Changing an antibody Fv against a GST N-terminal domain-containing protein

Our target is a GST N-terminal domain-containing protein from Prymnesiophyceae.

The target sequence: MSSLTVPPITLYTHTACPFAQRVAIALEATGLPFSKVEVNLYGRGGFDKSQLRRVESDGGLRPKGYIPVMAIGDEVIRESSTCVERVAALSATAPGAVSLEPEDPQLARELIRLCDTLPKAPQSAALDQLLRKADAVLAARGEAGYLAGSAFSVADACLLPFLQRVDLPTDAAALRGYLARAHAMPAFSRTVVDSWWWWW

The starting heavy and light chains, each numbered sequentially: VH: QVQLQQSGAEVKKPGSSVKVSCKASGGRFIVSLLSWVRQAPGQGLEWMGGIRFDLGTANYAQKFQGRVTITADESTSTAYMELSSLRSEDTAVYYCAQRLPLTRLLYYWGKGTLVTVSS VL: SYVLTQPPSASGTPGQRVAISCSGSNSDVDLLDIHWYQQLPGAAPKLLIYSDDERPSGVPDRFSGSNSGTSASLAISRLQSEDEADYYCAAWDLSSKSSVFGGGTKVTVL

Every structure and binding outcome here is computed, not measured.

Our first candidate puts leucine in place of heavy Phe29, in CDR-H1, and tyrosine in place of heavy Arg99, in CDR-H3. Phe29 lies against target Asp128, Leu131 and Asp167 through Pro169, while Arg99 contacts target Trp200. With these changes, the binder is predicted to grip better, and it becomes the parent sequence. Leucine keeps only target Asp167 and Pro169, and tyrosine rests on target Trp199, hydrogen-bonding to its backbone. An aromatic ring may suit this tryptophan-rich tail, though neither change is tested alone.

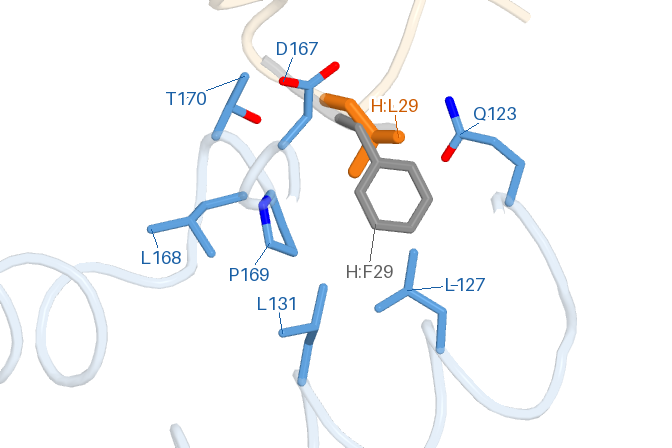
Leucine in place of heavy Phe29 near target Asp167 and Pro169, with the old side chain gray, the new orange and the target blue. The close-ups each come from a single predicted structure, whose polar contacts are dashed; the description keeps to bonds found in a majority of the models.

Next come lysine in place of heavy Arg28, leucine in place of heavy Ser32 and proline in place of heavy Ala58. Arg28 pairs with target Asp128 but sits near positive Arg132, Ser32 hydrogen-bonds to target Asp167, and Ala58 has no steady contact. Prediction places this candidate above the parent sequence, so we carry all three forward. Lysine sheds both charge interactions and keeps a backbone bond to target Thr170. Leucine keeps the backbone bond to Asp167 and adds packing on target Arg165, while proline stays clear. Less repulsion and more packing could both contribute.

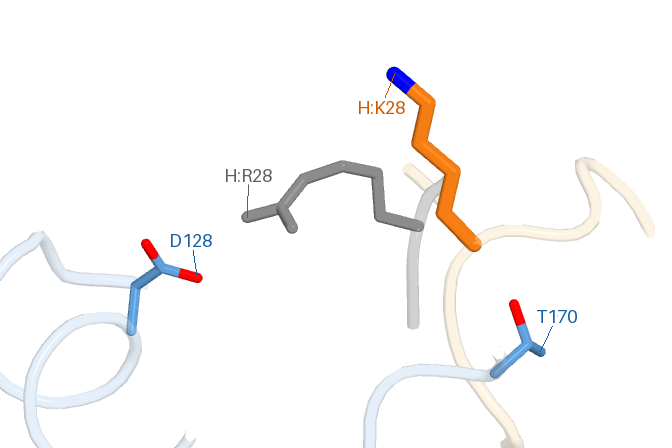
Lysine in place of heavy Arg28, with target Asp128 and Thr170.

Now take isoleucine in place of heavy Leu100, which rests on target Gln123, and leucine in place of light Asp28, which has no steady partner. Here is the predicted call: binding is sharply down. Isoleucine moves to target Pro122, and the new leucine finds nothing. The contacts hardly explain so large a loss.

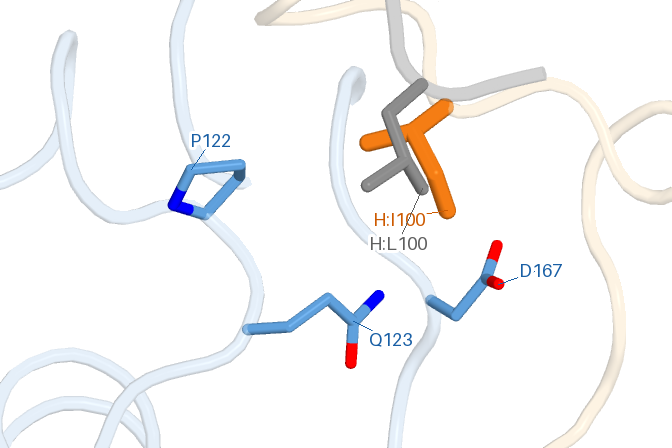
Isoleucine in place of heavy Leu100, with target Pro122 and Gln123.

We try serine in place of heavy Tyr99, phenylalanine in place of heavy Tyr107 and tyrosine in place of light Leu94. In the parent sequence, these meet target Trp198, Gln123 and Tyr42, respectively. Once they are changed, the binder is expected to hold far more loosely. No reliable pose emerges. Losing the ring beside the tryptophan tail is one possible cause.

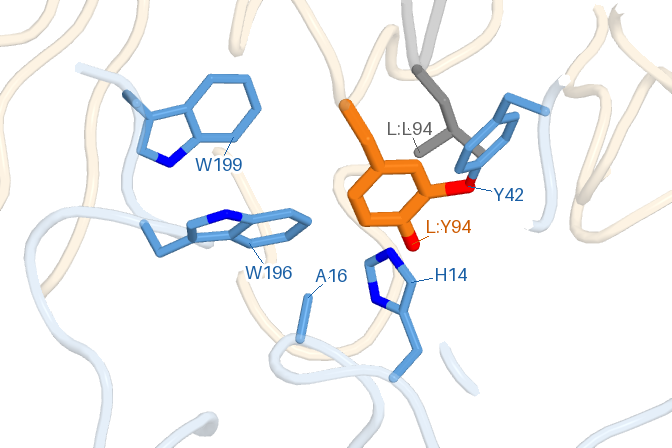
Tyrosine in place of light Leu94, with target His14, Ala16 and Tyr42.

Consider proline in place of heavy Leu33, which nestles against target Trp197 and Trp198, and glutamine in place of light Glu54, which grazes target Lys120. This variant is predicted to lower affinity greatly. Its placement is uncertain, but proline removes a backbone hydrogen-bond donor and may distort CDR-H1.

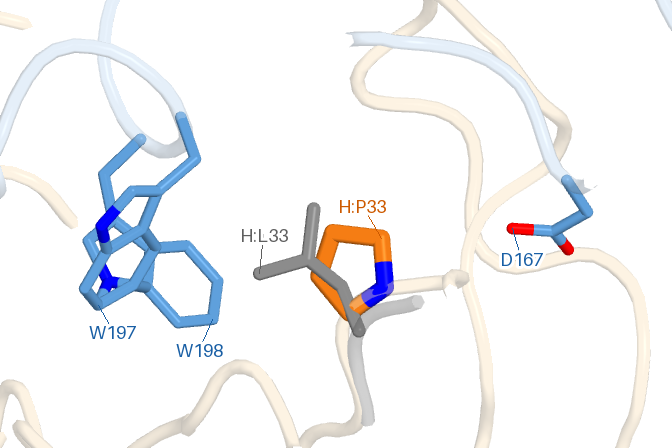
Proline in place of heavy Leu33, overlaid on the parent pose beside target Trp197 and Trp198.

Then we have histidine in place of heavy Ser35, which brushes target Trp198, and aspartate in place of heavy Thr103, which leans on target Pro122. With this pair, the modelled grip is much worse. The binder docks differently, and neither new residue keeps a steady contact. A charge may be unwelcome against proline's nonpolar ring.

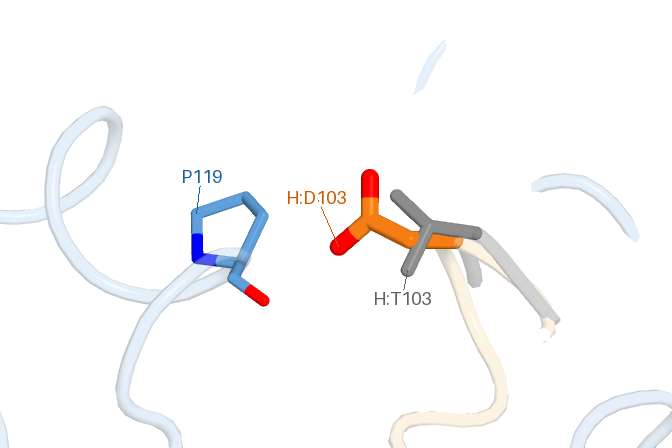
Aspartate in place of heavy Thr103 near target Pro119, with the old binder overlaid on the new pose.

Here we put tyrosine in place of heavy Leu32, which contacts target Arg165 and Asp167, and lysine in place of heavy Tyr107, which lies on target Gln123. Prediction places the candidate far below the parent sequence. With no dependable pose, we can only suspect crowding at heavy 32 or lost packing at heavy 107.

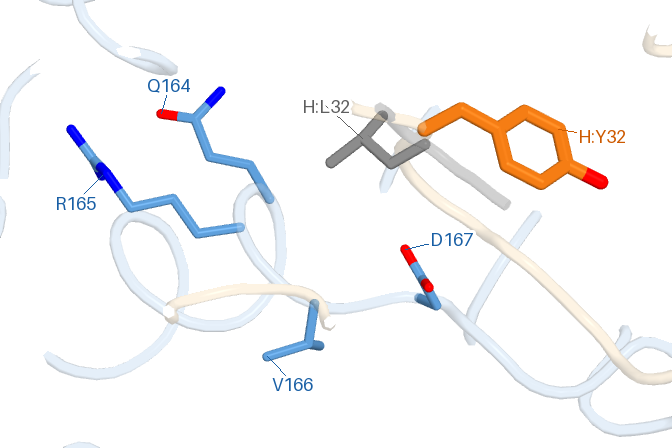
Tyrosine in place of heavy Leu32, overlaid on the parent pose beside target Arg165 and Asp167.

Another candidate has tyrosine in place of heavy Gly27, glutamine in place of heavy Leu102 and isoleucine in place of light Trp92. Gly27 bonds through its backbone to target Thr170, Leu102 sits on target Phe162 and Arg165, and Trp92 packs and hydrogen-bonds with target Trp198. The computed call is that binding falls steeply. The complex cannot be placed with confidence. Polar glutamine probably suits Phe162 poorly, and isoleucine cannot reproduce tryptophan's hydrogen bond.

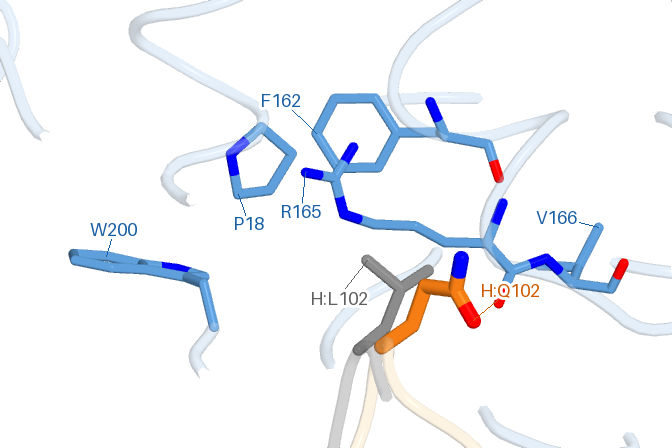
Glutamine in place of heavy Leu102, overlaid on the parent pose beside target Phe162 and Arg165.

Now we put isoleucine in place of heavy Thr57, which skims target Asp194 and Trp197 from CDR-H2, and phenylalanine in place of heavy Leu106, which has no steady contact. Once these are made, the binder is predicted to hold more tightly, and this becomes our parent sequence. Isoleucine lightly touches target Trp196, Trp199 and Trp200, and phenylalanine still has no partner. The pose shifts, letting heavy Arg52 hydrogen-bond to target Gln164 and pack on Trp199, so the benefit may be indirect.

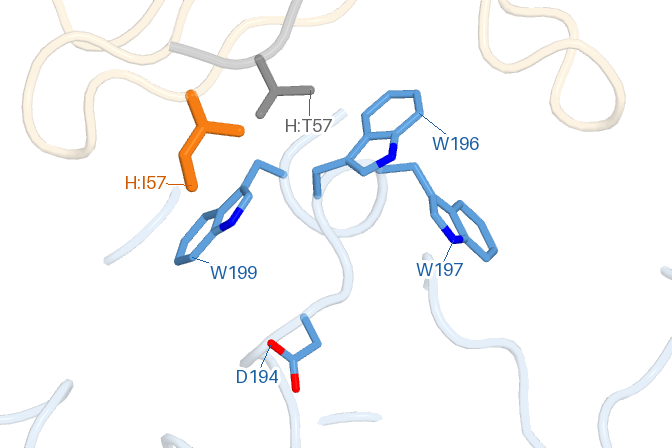
Isoleucine in place of heavy Thr57, with target Asp194, Trp196, Trp197 and Trp199.

Take serine in place of heavy Lys28, whose backbone bonds to target Thr170, and tyrosine in place of heavy Leu29, which covers target Asp167 and Pro169. This variant is predicted to preserve affinity, and the parent sequence stays. Serine keeps the backbone bonds, suggesting that they matter more than the side chain. Tyrosine adds a hydrogen bond to target Asp128 and packing on Leu168, without evident net gain.

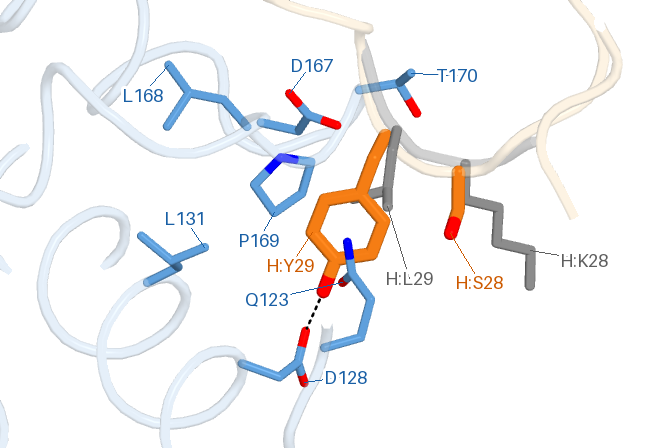
Serine in place of heavy Lys28 and tyrosine in place of heavy Leu29, with target Asp128 and Asp167 through Thr170.

Next are leucine in place of heavy Val31, arginine in place of heavy Asn59 and leucine in place of light Tyr50. Val31 grazes target Asp167, Asn59 meets target Trp196 and Trp200, and Tyr50, a framework residue, spans target Lys120 through Pro122. With these changes, the predicted grip is far worse. Heavy Leu31 reaches target Gln123 and Val166, but the other two lose contacts. The pose shifts and CDR-H1 loses its backbone pairing with target Leu168 and Thr170, a likely cost.

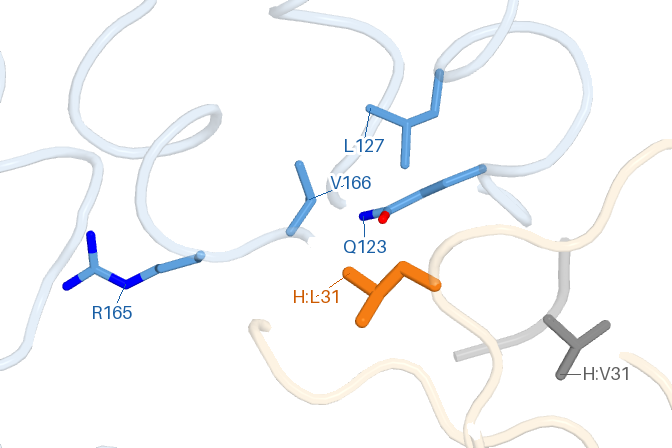
Leucine in place of heavy Val31 near target Gln123 and Val166, with the old binder overlaid on the new pose.

We turn to isoleucine in place of heavy Pro58, methionine in place of heavy Arg104 and valine in place of light Leu32. Pro58 brushes target Trp196, Arg104 hydrogen-bonds to the backbone of target Trp200, and light Leu32 has no steady contact. Prediction ranks this far below the parent sequence. There is no trustworthy pose, though methionine's side chain cannot donate arginine's hydrogen bond.

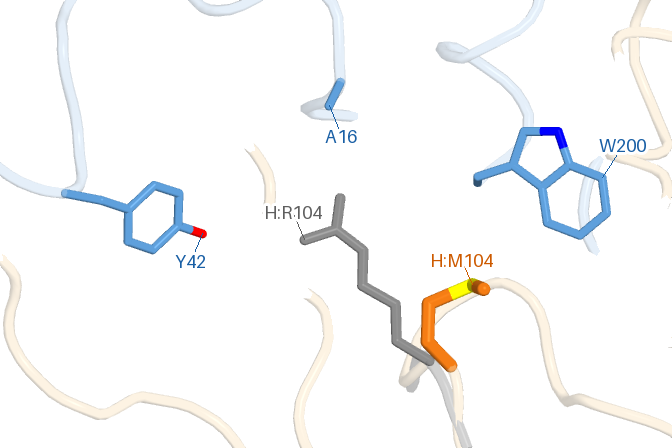
Methionine in place of heavy Arg104, overlaid on the parent pose beside target Tyr42 and Trp200.

Consider proline in place of heavy Leu29, against target Asp167 and Pro169, and valine in place of heavy Leu100, now against target Pro122. The predicted call is that binding drops sharply. No convincing pose appears. Proline may disturb the backbone pairing on either side of it, or heavy 100 may dislike branching near the backbone, which valine and isoleucine share.

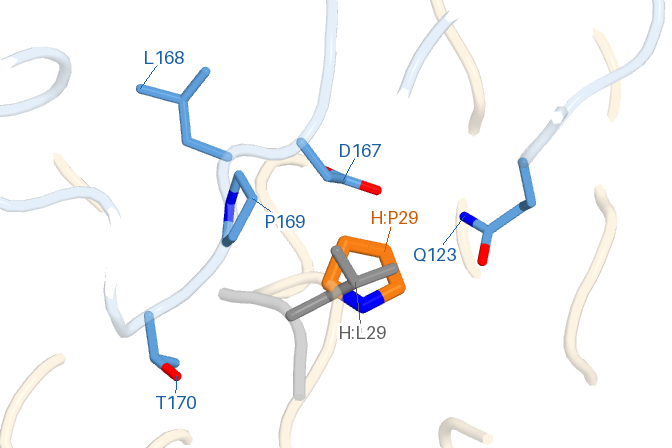
Proline in place of heavy Leu29, with target Asp167 through Thr170.

Then comes leucine in place of heavy Arg104, which bonds to target Trp200's backbone, and phenylalanine in place of heavy Tyr108, which bonds to target Gln123. Once both are made, the binder is expected to grip far more loosely. Leucine settles on target Trp199 and Trp200, phenylalanine only skims Gln123, and the shifted pose parts heavy Arg52 from target Gln164. Nonpolar packing apparently cannot replace these hydrogen bonds.

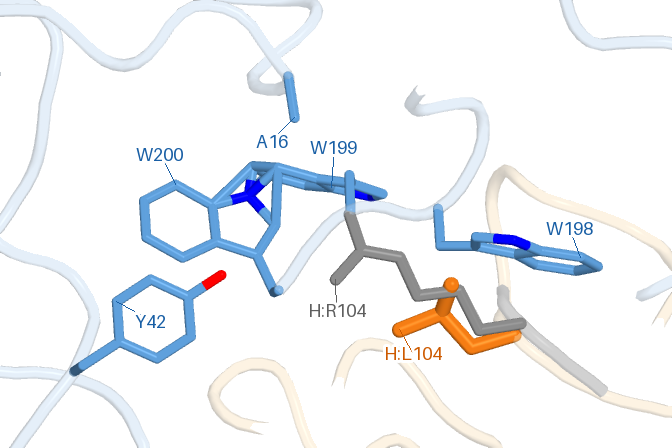
Leucine in place of heavy Arg104, with target Trp198 through Trp200.

We try glycine in place of heavy Lys28, paired with target Thr170, and leucine in place of heavy Arg52, which engages target Gln164 and Trp199. This variant is predicted to lower affinity severely. Its pose is unresolved. Leucine cannot make arginine's bonds to Gln164, and glycine may loosen CDR-H1.

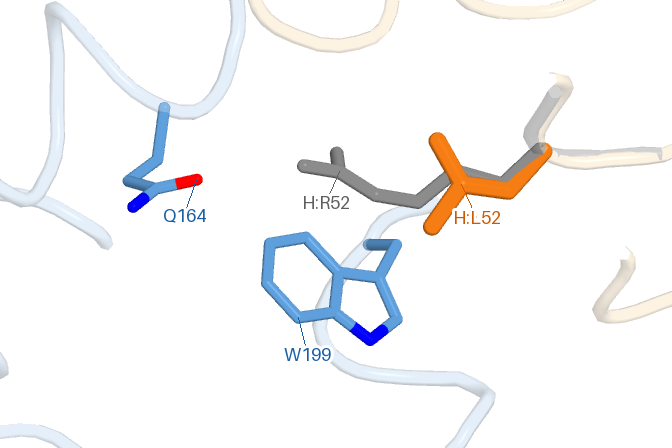
Leucine in place of heavy Arg52, overlaid on the parent pose beside target Gln164 and Trp199.

Now take histidine in place of heavy Leu29, tyrosine in place of heavy Ile30 and methionine in place of light Leu32. Heavy Leu29 touches target Asp167 and Pro169, Ile30 pairs with target Leu168's backbone and rests on Thr170 and Arg176, and light Leu32 lacks a steady partner. With these changes, the modelled grip is about the same, so the parent sequence stays. Histidine adds a hydrogen bond to target Asp128, tyrosine adds one to target Arg176, and methionine grazes target Tyr42. Such bonds may merely replace bonds to water.

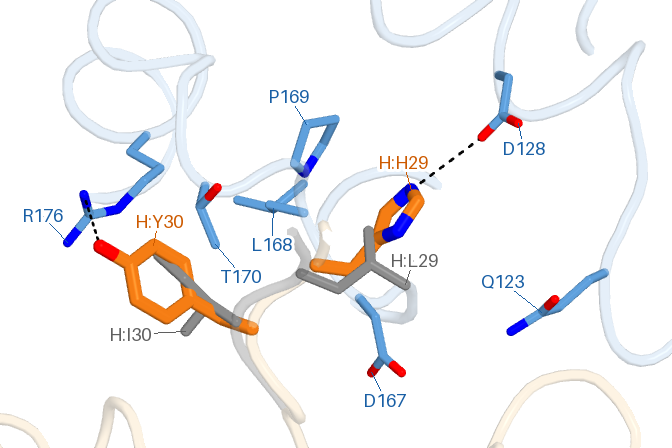
Histidine in place of heavy Leu29 and tyrosine in place of heavy Ile30, with target Asp128, Leu168 and Arg176.

The best design overall is therefore the candidate that introduces heavy Ile57 and Phe106, retaining heavy Lys28, Leu29, Leu32, Pro58 and Tyr99. Its predicted binding is far better than the starting design's, with a confidently modelled interface.

Its sequence: VH: QVQLQQSGAEVKKPGSSVKVSCKASGGKLIVLLLSWVRQAPGQGLEWMGGIRFDLGIPNYAQKFQGRVTITADESTSTAYMELSSLRSEDTAVYYCAQYLPLTRLFYYWGKGTLVTVSS VL: SYVLTQPPSASGTPGQRVAISCSGSNSDVDLLDIHWYQQLPGAAPKLLIYSDDERPSGVPDRFSGSNSGTSASLAISRLQSEDEADYYCAAWDLSSKSSVFGGGTKVTVL

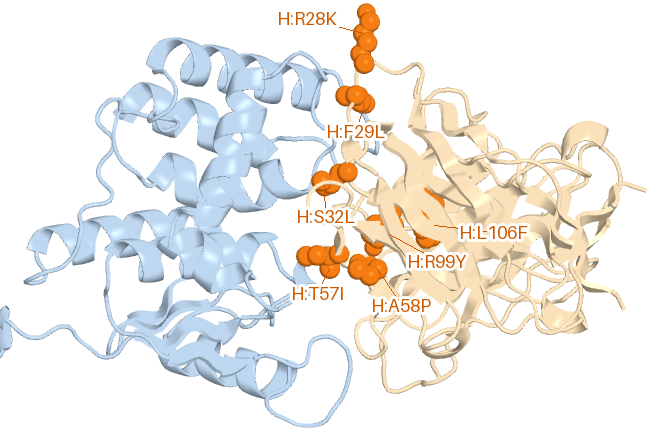
The whole final complex, with the target pale blue, the binder pale orange and side chains that differ from the start as orange spheres.

So what does this target want? The predictions favor a CDR-H1 whose backbone lies along target Asp167 through Thr170, with some side-chain freedom at heavy 28 through 30. They favor leucines at heavy 32, 100 and 102 against target Arg165, Pro122 and Phe162, and light Tyr50 across target Lys120 through Pro122. The tryptophan tail seems to suit nonpolar or aromatic partners at heavy 33 and 99 and light 92 and 94, with hydrogen-bond donors at heavy 52, 104 and 108 securing target Gln164, Trp200 and Gln123.

Since changes always come in groups, the cautions are inferences. The predictions disfavor proline at heavy 29 or 33, isoleucine or valine at heavy 100, polar or charged replacements on the nonpolar patches, and trading those hydrogen-bond donors for purely hydrophobic side chains.